A surface that mixes hydrophobic side chains, charges and exposed backbone poses a chemical problem: a binder must cover the greasy parts without leaving polar groups stranded. Here that surface belongs to a protein from Anisakis simplex containing a dynein heavy chain ATP-binding motor region, and the binder is a nanobody. Every structure and verdict on binding below is computed, not measured.

Target: MFNRFPRADLEWLDLDLSTTKQPVHRIPVEFQIVLIERLIKFNVPVLLCGPSQSGKSVLCKQLWARLDSKQWNVKILHLSSLVDSMTLLRTILQSDLVRIQSNCYTGVEGKSVLFILVGIDRLRETTEDSATELLRAIFERNCVVARANEEIHFSNVHFIGEYTTVANQQFTMNSMGARLQRHWFPLQIENPVG

Starting nanobody: EVQLVESGGGLVQPGGSLRLSCVGSGRFFSAFWSGWYRQAPGQEPEFLARINSDGITLYADSVKGRFTISRDLAKSTVYLQMDYLKPEDTAVYYCNAQVGFTGPEAWGQGTQVTVSS

In silico complex, binder last:
């Protein structure tokens, strides 16, 4: 895990990426987009945490504008408590992905695909057939086990999650299931205007 | 087994249009994806367009705005409307269907499209 950033146009930041309970990171607004872009390109899932209207979606749109559309597709998926693992898997596989082998999916035309998962806070926290278990498997191994023990592998697929917090309440990783929480890079998003 | 038959290819002048058809049998209506690829001599196959069981479409950037995929479930048919054709669109066009996430794909025999003056 890395815990420092270059100082070119950014202040150096020490980041703790351990699997223990950790604070949600605060990054100066002017550096957030550069950090997120680097994390995504290194295949690090990023969780944007903040209340409604905190600027999470604005940051995602700004990131989308910075990604070369000849090399990247961006897909927004809206999650709810009704979404289970099979529904989410089907939605992902049907979104800008093509099969390049019998069991491997990648972006159409060889592109990378960034999934922006809105509503991570709405997912049910269960241990079986849940969307959170699907995401954990993808983040941990880049593959999931489908029916009949068939593995489905992912290549060039990346994730940002949006977690909407309750007003005046700070997010901690303990508010998310333990198996999934250790795989996100969490960022606290505050008011977009200084 | 799903069997696919393409038709509608032929010779057309630059700027012209063609409509390709792909008629499916068997489990064609239950296909996860139905779509079109093309291959010019000496080149890799190129994805063009696909349509899923819910009617959601996906297009390659190279044909977006010129090609339109559609389907007629009653006729078990998937169409590719190709407008503003260019000489570089010359290729054999293949219809395909994918029944499941990891299951076999079905392919047609292909139909030749030639764009020349």
């Amino acid at each position: 895990m890395f815990n420092r950033f270059p100082r070119a146009d950014l202040e150096w930041l020490d980041l703790d990426l351990s699997t223990t309970k950790q604070p949600v990171h605060r990054i100066p607004v002017e550096f957030q987009i550069v950090l997120i872009e680097r994390l995504i390109k290194f295949n690090v899932p990023v969780l944007l945490c903040g209340p409604s209207q905190s600027g999470k979606s604005v940051l995602c749109k700004q990131l989308w504008a910075r990604l070369d559309s000849k090399q990247w597709n961006v897909k927004i998926l809206h999650l709810s408590s009704l979404v289970d693992s099979m529904t989410l898997l089907r939605t992902i596989l049907q979104s800008d992905l093509v099969r390049i082998q019998s069991n491997c999916y990648t972006g159409v035309e060889g592109k990378s695909v960034l999934f922006i998962l809105v509503g991570i806070d709405r997912l049910r926290e269960t241990t079986e057939d849940s969307a959170t278990e699907l995401l954990r498997a993808i983040f941990e191994r880049n593959c999931v086990v489908a029916r009949a023990n068939e593995e489905i592998h992912f290549s060039n697929v990346h994730f940002i999650g949006e977690y909407t917090t309750v007003a005046n309440q700070q997010f901690t990783m303990n508010s998310m299931g333990a198996r999934l929480q250790r795989h996100w890079f969490p960022l606290q998003i505050e008011n977009p205007v200084g | 087994e799903v069997q696919l038959v393409e038709s509608g290819g032929g010779l057309v002048q630059p700027g012209g249009s063609l409509r390709l058809s792909c008629v499916g049998s068997g489990r064609f209506f239950s296909a996860f994806w139905s779509g079109w690829y093309r291959q010019a001599p000496g080149q890799e196959p190129e994805f063009l367009a696909r349509i899923n069981s819910d009617g959601i479409t996906l297009y390659a950037d190279s044909v977006k705005g010129r090609f339109t995929i559609s389907r007629d479930l009653a006729k078990s048919t998937v169409y590719l409307q190709m407008d503003y054709l260019k000489p570089e669109d010359t290729a054999v066009y293949y219809c395909n269907a994918q029944v499941g996430f990891t299951g076999p794909e079905a392919w047609g025999q292909g139909t030749q499209v030639t764009v020349s003056s």

Numbering runs sequentially along each chain, not by an antibody scheme. In the starting model, the binder's F32, W33 and F101 lie against a target helix bearing R90, L93 and Q94. Its CDR2 and framework meet the stretch from D96 to K111, while CDR3 also reaches R99, Y105, E150 and I152. Each round makes swaps in the parent, the best design so far.

Taken on its own, F32Y in CDR1 is predicted to disfavor binding. The parent's phenylalanine rests on the target's R90 and Q94, whereas the tyrosine variant finds no reliable placement. The added hydroxyl may be hard to accommodate against the helix.

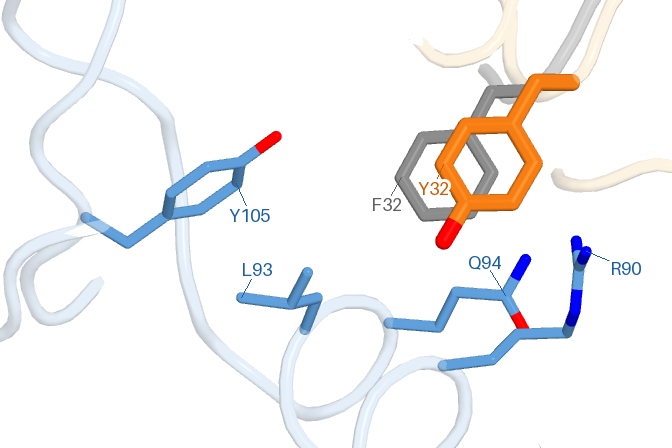
F32Y overlaid on the parent's pose near target R90, L93, Q94 and Y105, with the old side chain gray, the new one orange and target residues blue. These views use one predicted model apiece and draw its polar contacts as dashes; the discussion ignores those that don't recur across predictions.

Under F29S, also in CDR1, predicted affinity holds about steady. Neither side chain keeps a contact with the target, which probably explains the indifference. The binder's N52 newly touches target Q94, but the parent stays.

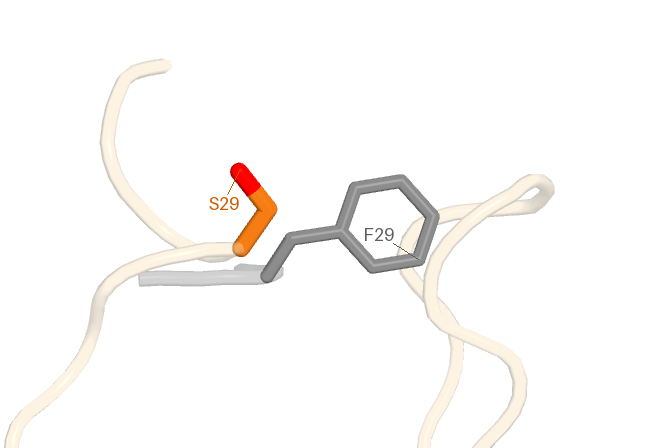
F29S, with no target residue close enough to draw.

The variant combining W33Q, S53D and Q98I is predicted to bind far more strongly, and it becomes the parent. In CDR1, tryptophan's packing on target L93 and Q94 gives way to a glutamine hydrogen bond with the L93 backbone. In CDR2, an idle serine becomes an aspartate that pairs with target R90 and hydrogen-bonds to Q94. In CDR3, isoleucine still leans on target R99 but gives up the bond to Y105. The binder's F32 and R50 also gain contacts along the helix. Better polar complementarity is a plausible reason, though no single swap can claim the credit.

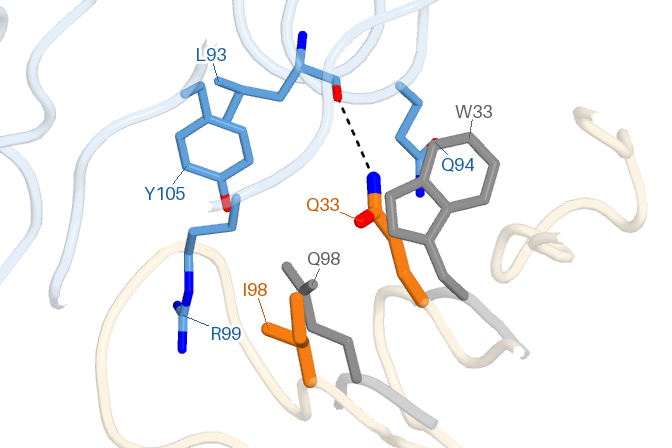
W33Q and Q98I with target L93, Q94, R99 and Y105.

Bottom line on R50F with N52Q: much poorer predicted binding. In the parent, these CDR2 residues hydrogen-bond to the target backbone, R50 at Q94 and L97, and N52 at Q94. Phenylalanine cannot make such bonds, and glutamine carries its amide farther out. The variant has no dependable pose.

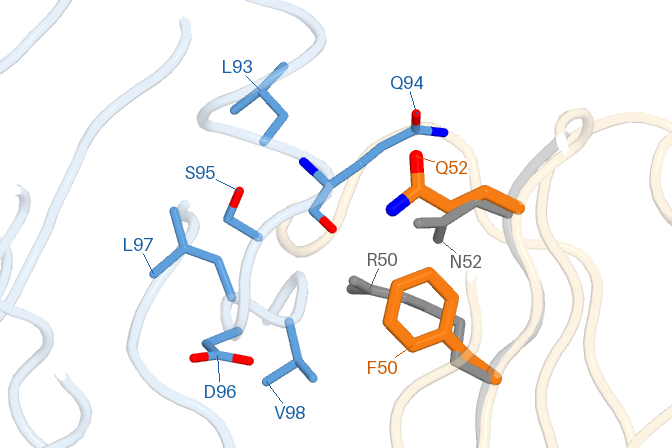
R50F and N52Q overlaid on the parent's pose, beside target residues L93 through V98.

Judged against the parent, D53G with I98V confers greatly diminished binding in the model. Glycine removes the carboxylate that holds target R90 and Q94, while valine offers less surface to R99. Either loss could explain why the complex becomes uncertain.

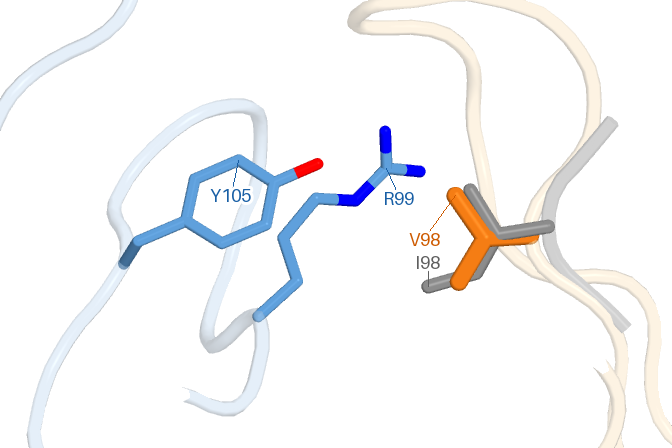
I98V overlaid on the parent's pose, near target R99 and Y105.

Taken together, F32L and G103S appear to disfavor binding strongly, leaving no credible modelled pose. Leucine replaces the flat ring lying on target L93 and Q94. Serine adds a side chain where the CDR3 backbone bonds to target R99 and N103. Their effects cannot be separated.

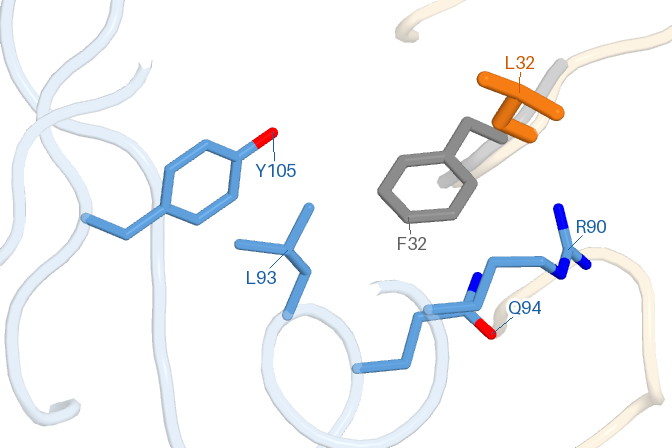
F32L overlaid on the parent's pose, near target R90, L93, Q94 and Y105.

Under R50G and N52Q, predicted affinity goes down steeply. Glycine strips away the arginine's hydrogen bonds to the target backbone, and the binder again fails to settle. Since both failed pairs include N52Q, neither isolates the role of R50.

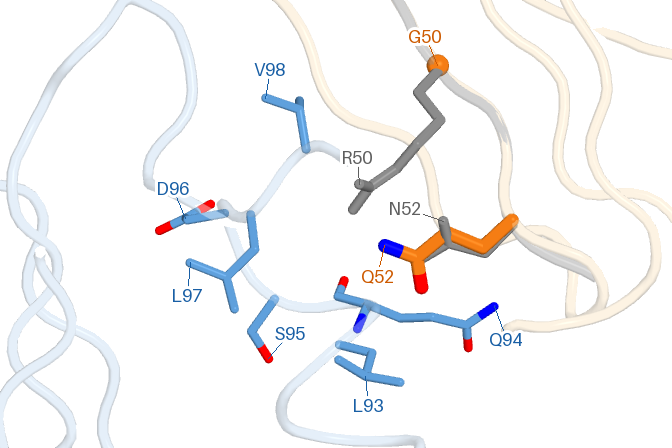
R50G and N52Q overlaid on the parent's pose, alongside target L93 through V98.

The N52D variant is a far weaker binder than the parent, by prediction, with no trustworthy pose. Aspartate nearly matches asparagine in shape, but adds negative charge and cannot donate a hydrogen bond. The target's Q94 backbone probably needs that donor.

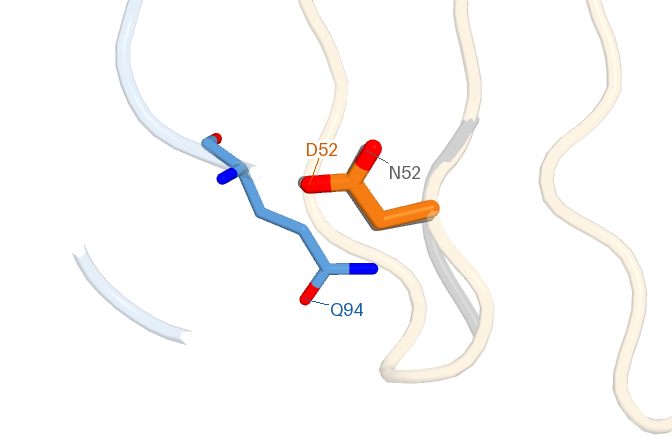
N52D overlaid on the parent's pose, next to target Q94.

Bottom line on I98E, T102Q and G103E in CDR3: poorer predicted binding. E98 gains a salt bridge to target R99 and a hydrogen bond to Y105. However, Q102 leaves target N103, E150 and I152 for A146 and R147, and E103 loses glycine's backbone bonds. The binder's Q33 and N52 also release the target backbone. A new salt bridge apparently cannot pay for all this.

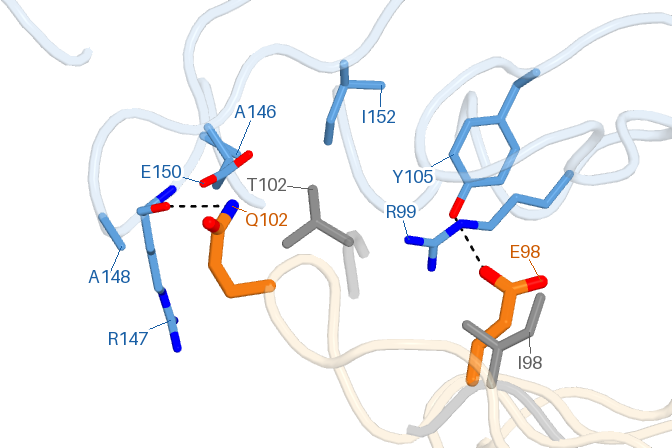
T102Q and I98E with target R99, Y105, A146, R147, A148, E150 and I152.

Judged against the parent, D54V in CDR2 confers sharply diminished predicted binding, and the pose becomes unreliable. The aspartate only grazes target Q94, so contacts do not explain this. It may support the turn that presents the binder's N52 and D53.

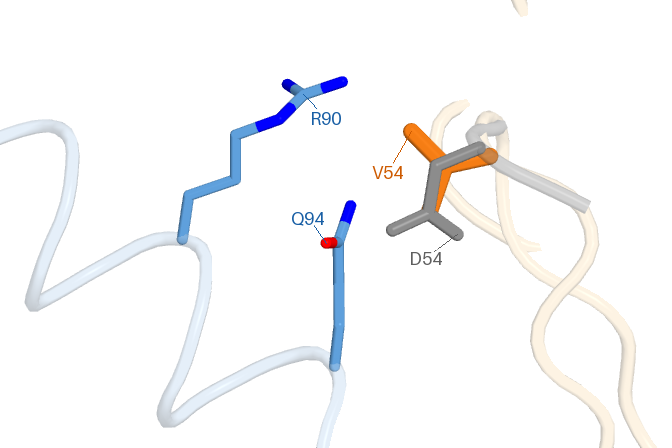
D54V near target R90 and Q94.

Taken together, Q33G, L58R and G103H are predicted to disfavor binding heavily. Q33 loses its means of bonding to the target's L93 backbone, a charge replaces the CDR2 leucine resting on target D96 and V108, and a ring appears at 103. With no convincing pose, blame cannot be assigned.

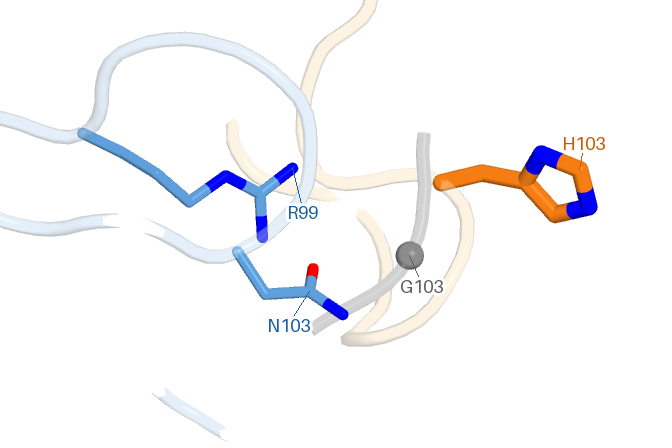
G103H overlaid on the parent's pose, near target R99 and N103.

Under I56S in CDR2, predicted affinity goes up, and this variant becomes the parent. Neither residue holds a steady contact with the target, so the interface offers no direct explanation. A small polar side chain may simply suit the loop better.

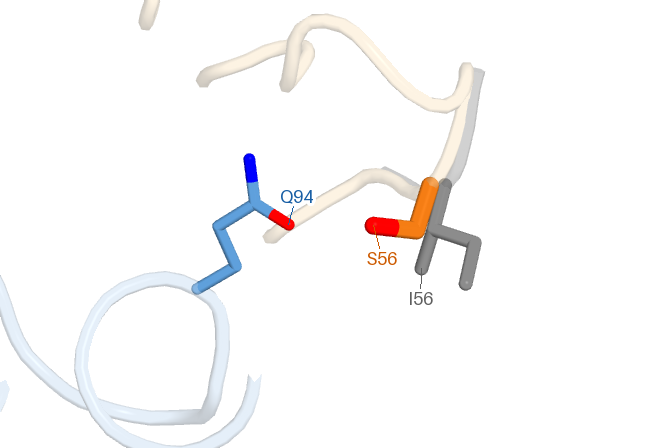
I56S near target Q94.

The F32D, L58Y and G103T variant is expected to bind far more weakly than the parent, and its placement is uncertain. Aspartate replaces the ring covering target R90, L93 and Q94, tyrosine adds bulk by D96 and V108, and threonine may constrain a backbone that bonds to target R99 and S102. Any of these could be responsible.

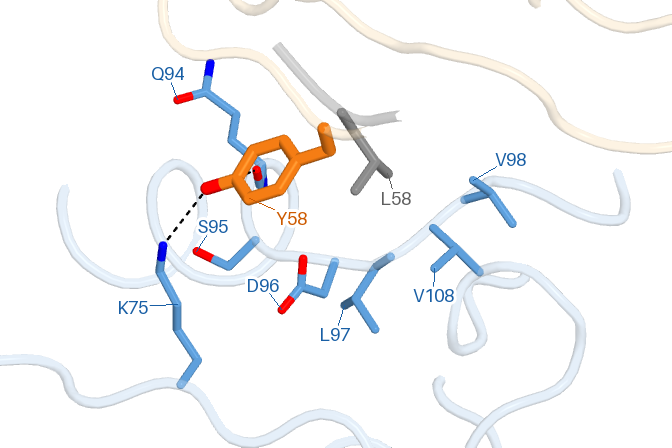
L58Y with target K75, Q94 through V98, and V108.

Bottom line on P104H in CDR3: poorer computed binding. Proline and histidine both merely brush target R99. The binder's Y37 gains a bond to the R99 backbone, but F101 loses its packing on target L93, suggesting an indirect cost through the loop.

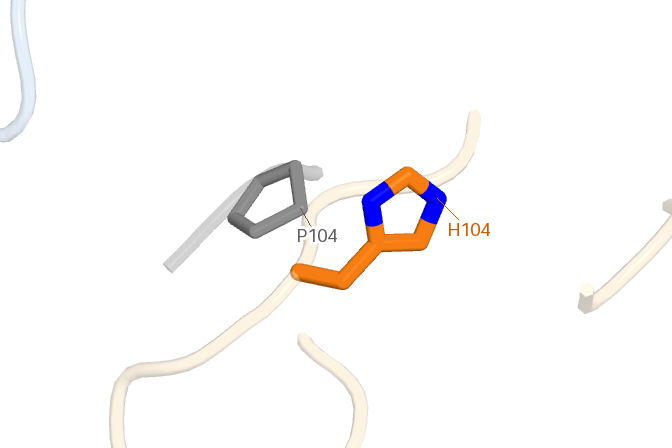
P104H with the parent overlaid on the variant's pose and no target residue close enough to draw.

Judged against the parent, R50E, T102Q and P104W confer much diminished binding in the prediction, with no settled pose. Glutamate reverses the charge facing the target backbone at Q94, S95 and L97 and cannot donate hydrogen bonds to it. The other swaps enlarge CDR3 near target R99 and I152 and may also contribute.

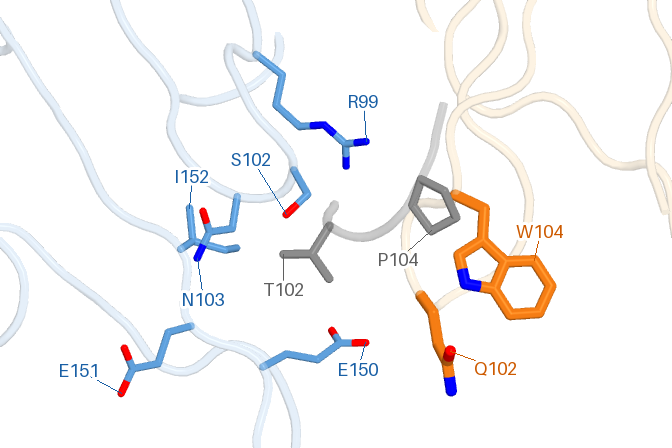
T102Q and P104W overlaid on the parent's pose, near target R99, S102, N103, E150, E151 and I152.

Taken on its own, F101T in CDR3 is predicted to disfavor binding strongly. Phenylalanine packs among target M86, L89, R90, L93 and I152. Threonine keeps only L93 of these, and the binder's F32 loses its packing on the helix too. New hydrogen bonds to target Q94 and, from the binder's S62, to E109 do not compensate. The ring seems to anchor this hydrophobic patch.

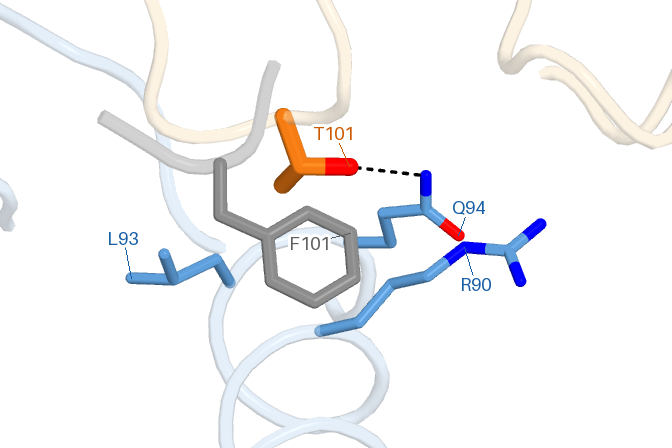
F101T near target R90, L93 and Q94, with the parent overlaid on the variant's pose.

Under G103M and P104I, predicted affinity goes up, giving a new parent. Methionine trades glycine's backbone bonds to target R99 and S102 for packing on A148 and E150 and a backbone bond to E150. Isoleucine, like proline, hardly reaches R99. The binder's Q33, Y37 and S62 gain hydrogen bonds to target Y105, R99 and E109, respectively. Position 103 can therefore carry a side chain, perhaps helped by the change next door.

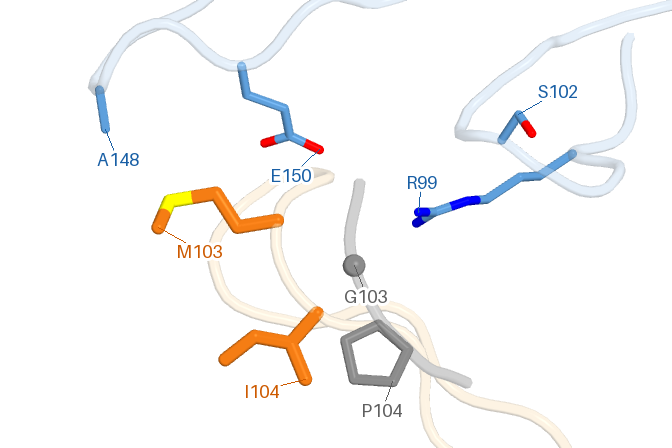
G103M and P104I with target R99, S102, A148 and E150.

The Q33W, I98Q and M103G variant, which restores starting residues, is a far weaker predicted binder than the parent. Tryptophan loses the hydrogen bonds to target L93 and Y105, and glycine abandons A148 and E150. Q98 bonds to target R99 and Y105, and G103 to R99, but apparently this is not enough. The result supports the parent's residues as a group.

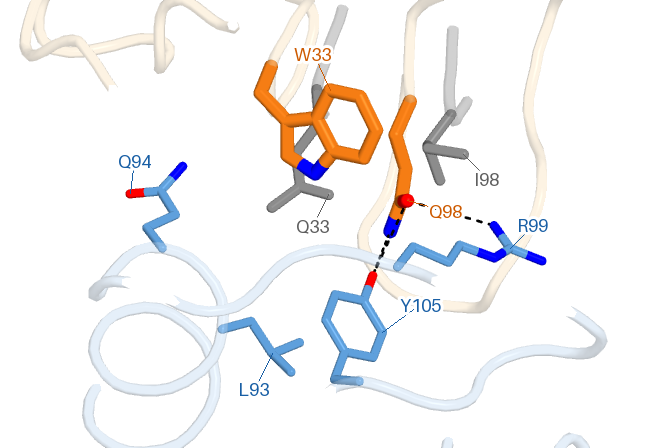
Q33W and I98Q with target L93, Q94, R99 and Y105.

The best design carries W33Q, S53D, I56S, Q98I, G103M and P104I. It has a confidently modelled interface and is predicted to bind far better than the start.

Final nanobody: EVQLVESGGGLVQPGGSLRLSCVGSGRFFSAFQSGWYRQAPGQEPEFLARINDDGSTLYADSVKGRFTISRDLAKSTVYLQMDYLKPEDTAVYYCNAIVGFTMIEAWGQGTQVTVSS

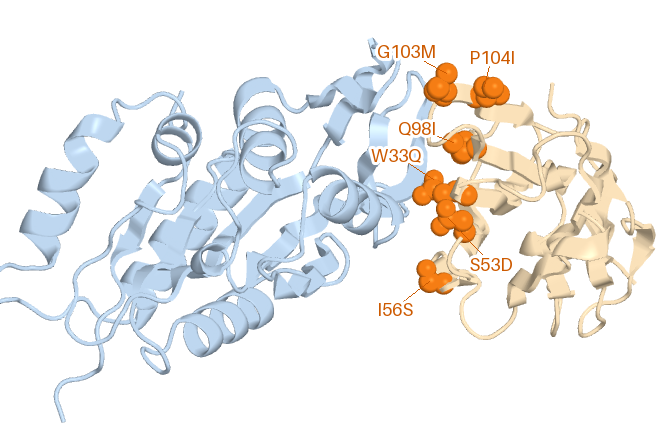
The whole final complex, with the target pale blue, the binder pale orange and side chains that differ from the start as orange spheres.

The predictions favor phenylalanine at binder positions 101 and 32, covering the target helix around R90 and L93. Beside that patch, they favor hydrogen-bond donors for the target backbone from L93 to L97: N52 most clearly, with R50 and Q33 supported only by combined swaps. The best design also offers the acidic D53 to target R90, and nonpolar I98, M103 and L58 to target R99, A148 and V108, respectively, while T102 bonds to E150. These too were tested only in groups.

Away from the main contacts, the models prefer serine to isoleucine at 56 and aspartate to valine at 54. They argue against a hydroxyl on ring 32, a small polar residue at 101, an acid at 52 and histidine at 104, and against gaining a polar contact at the expense of established packing and backbone bonds.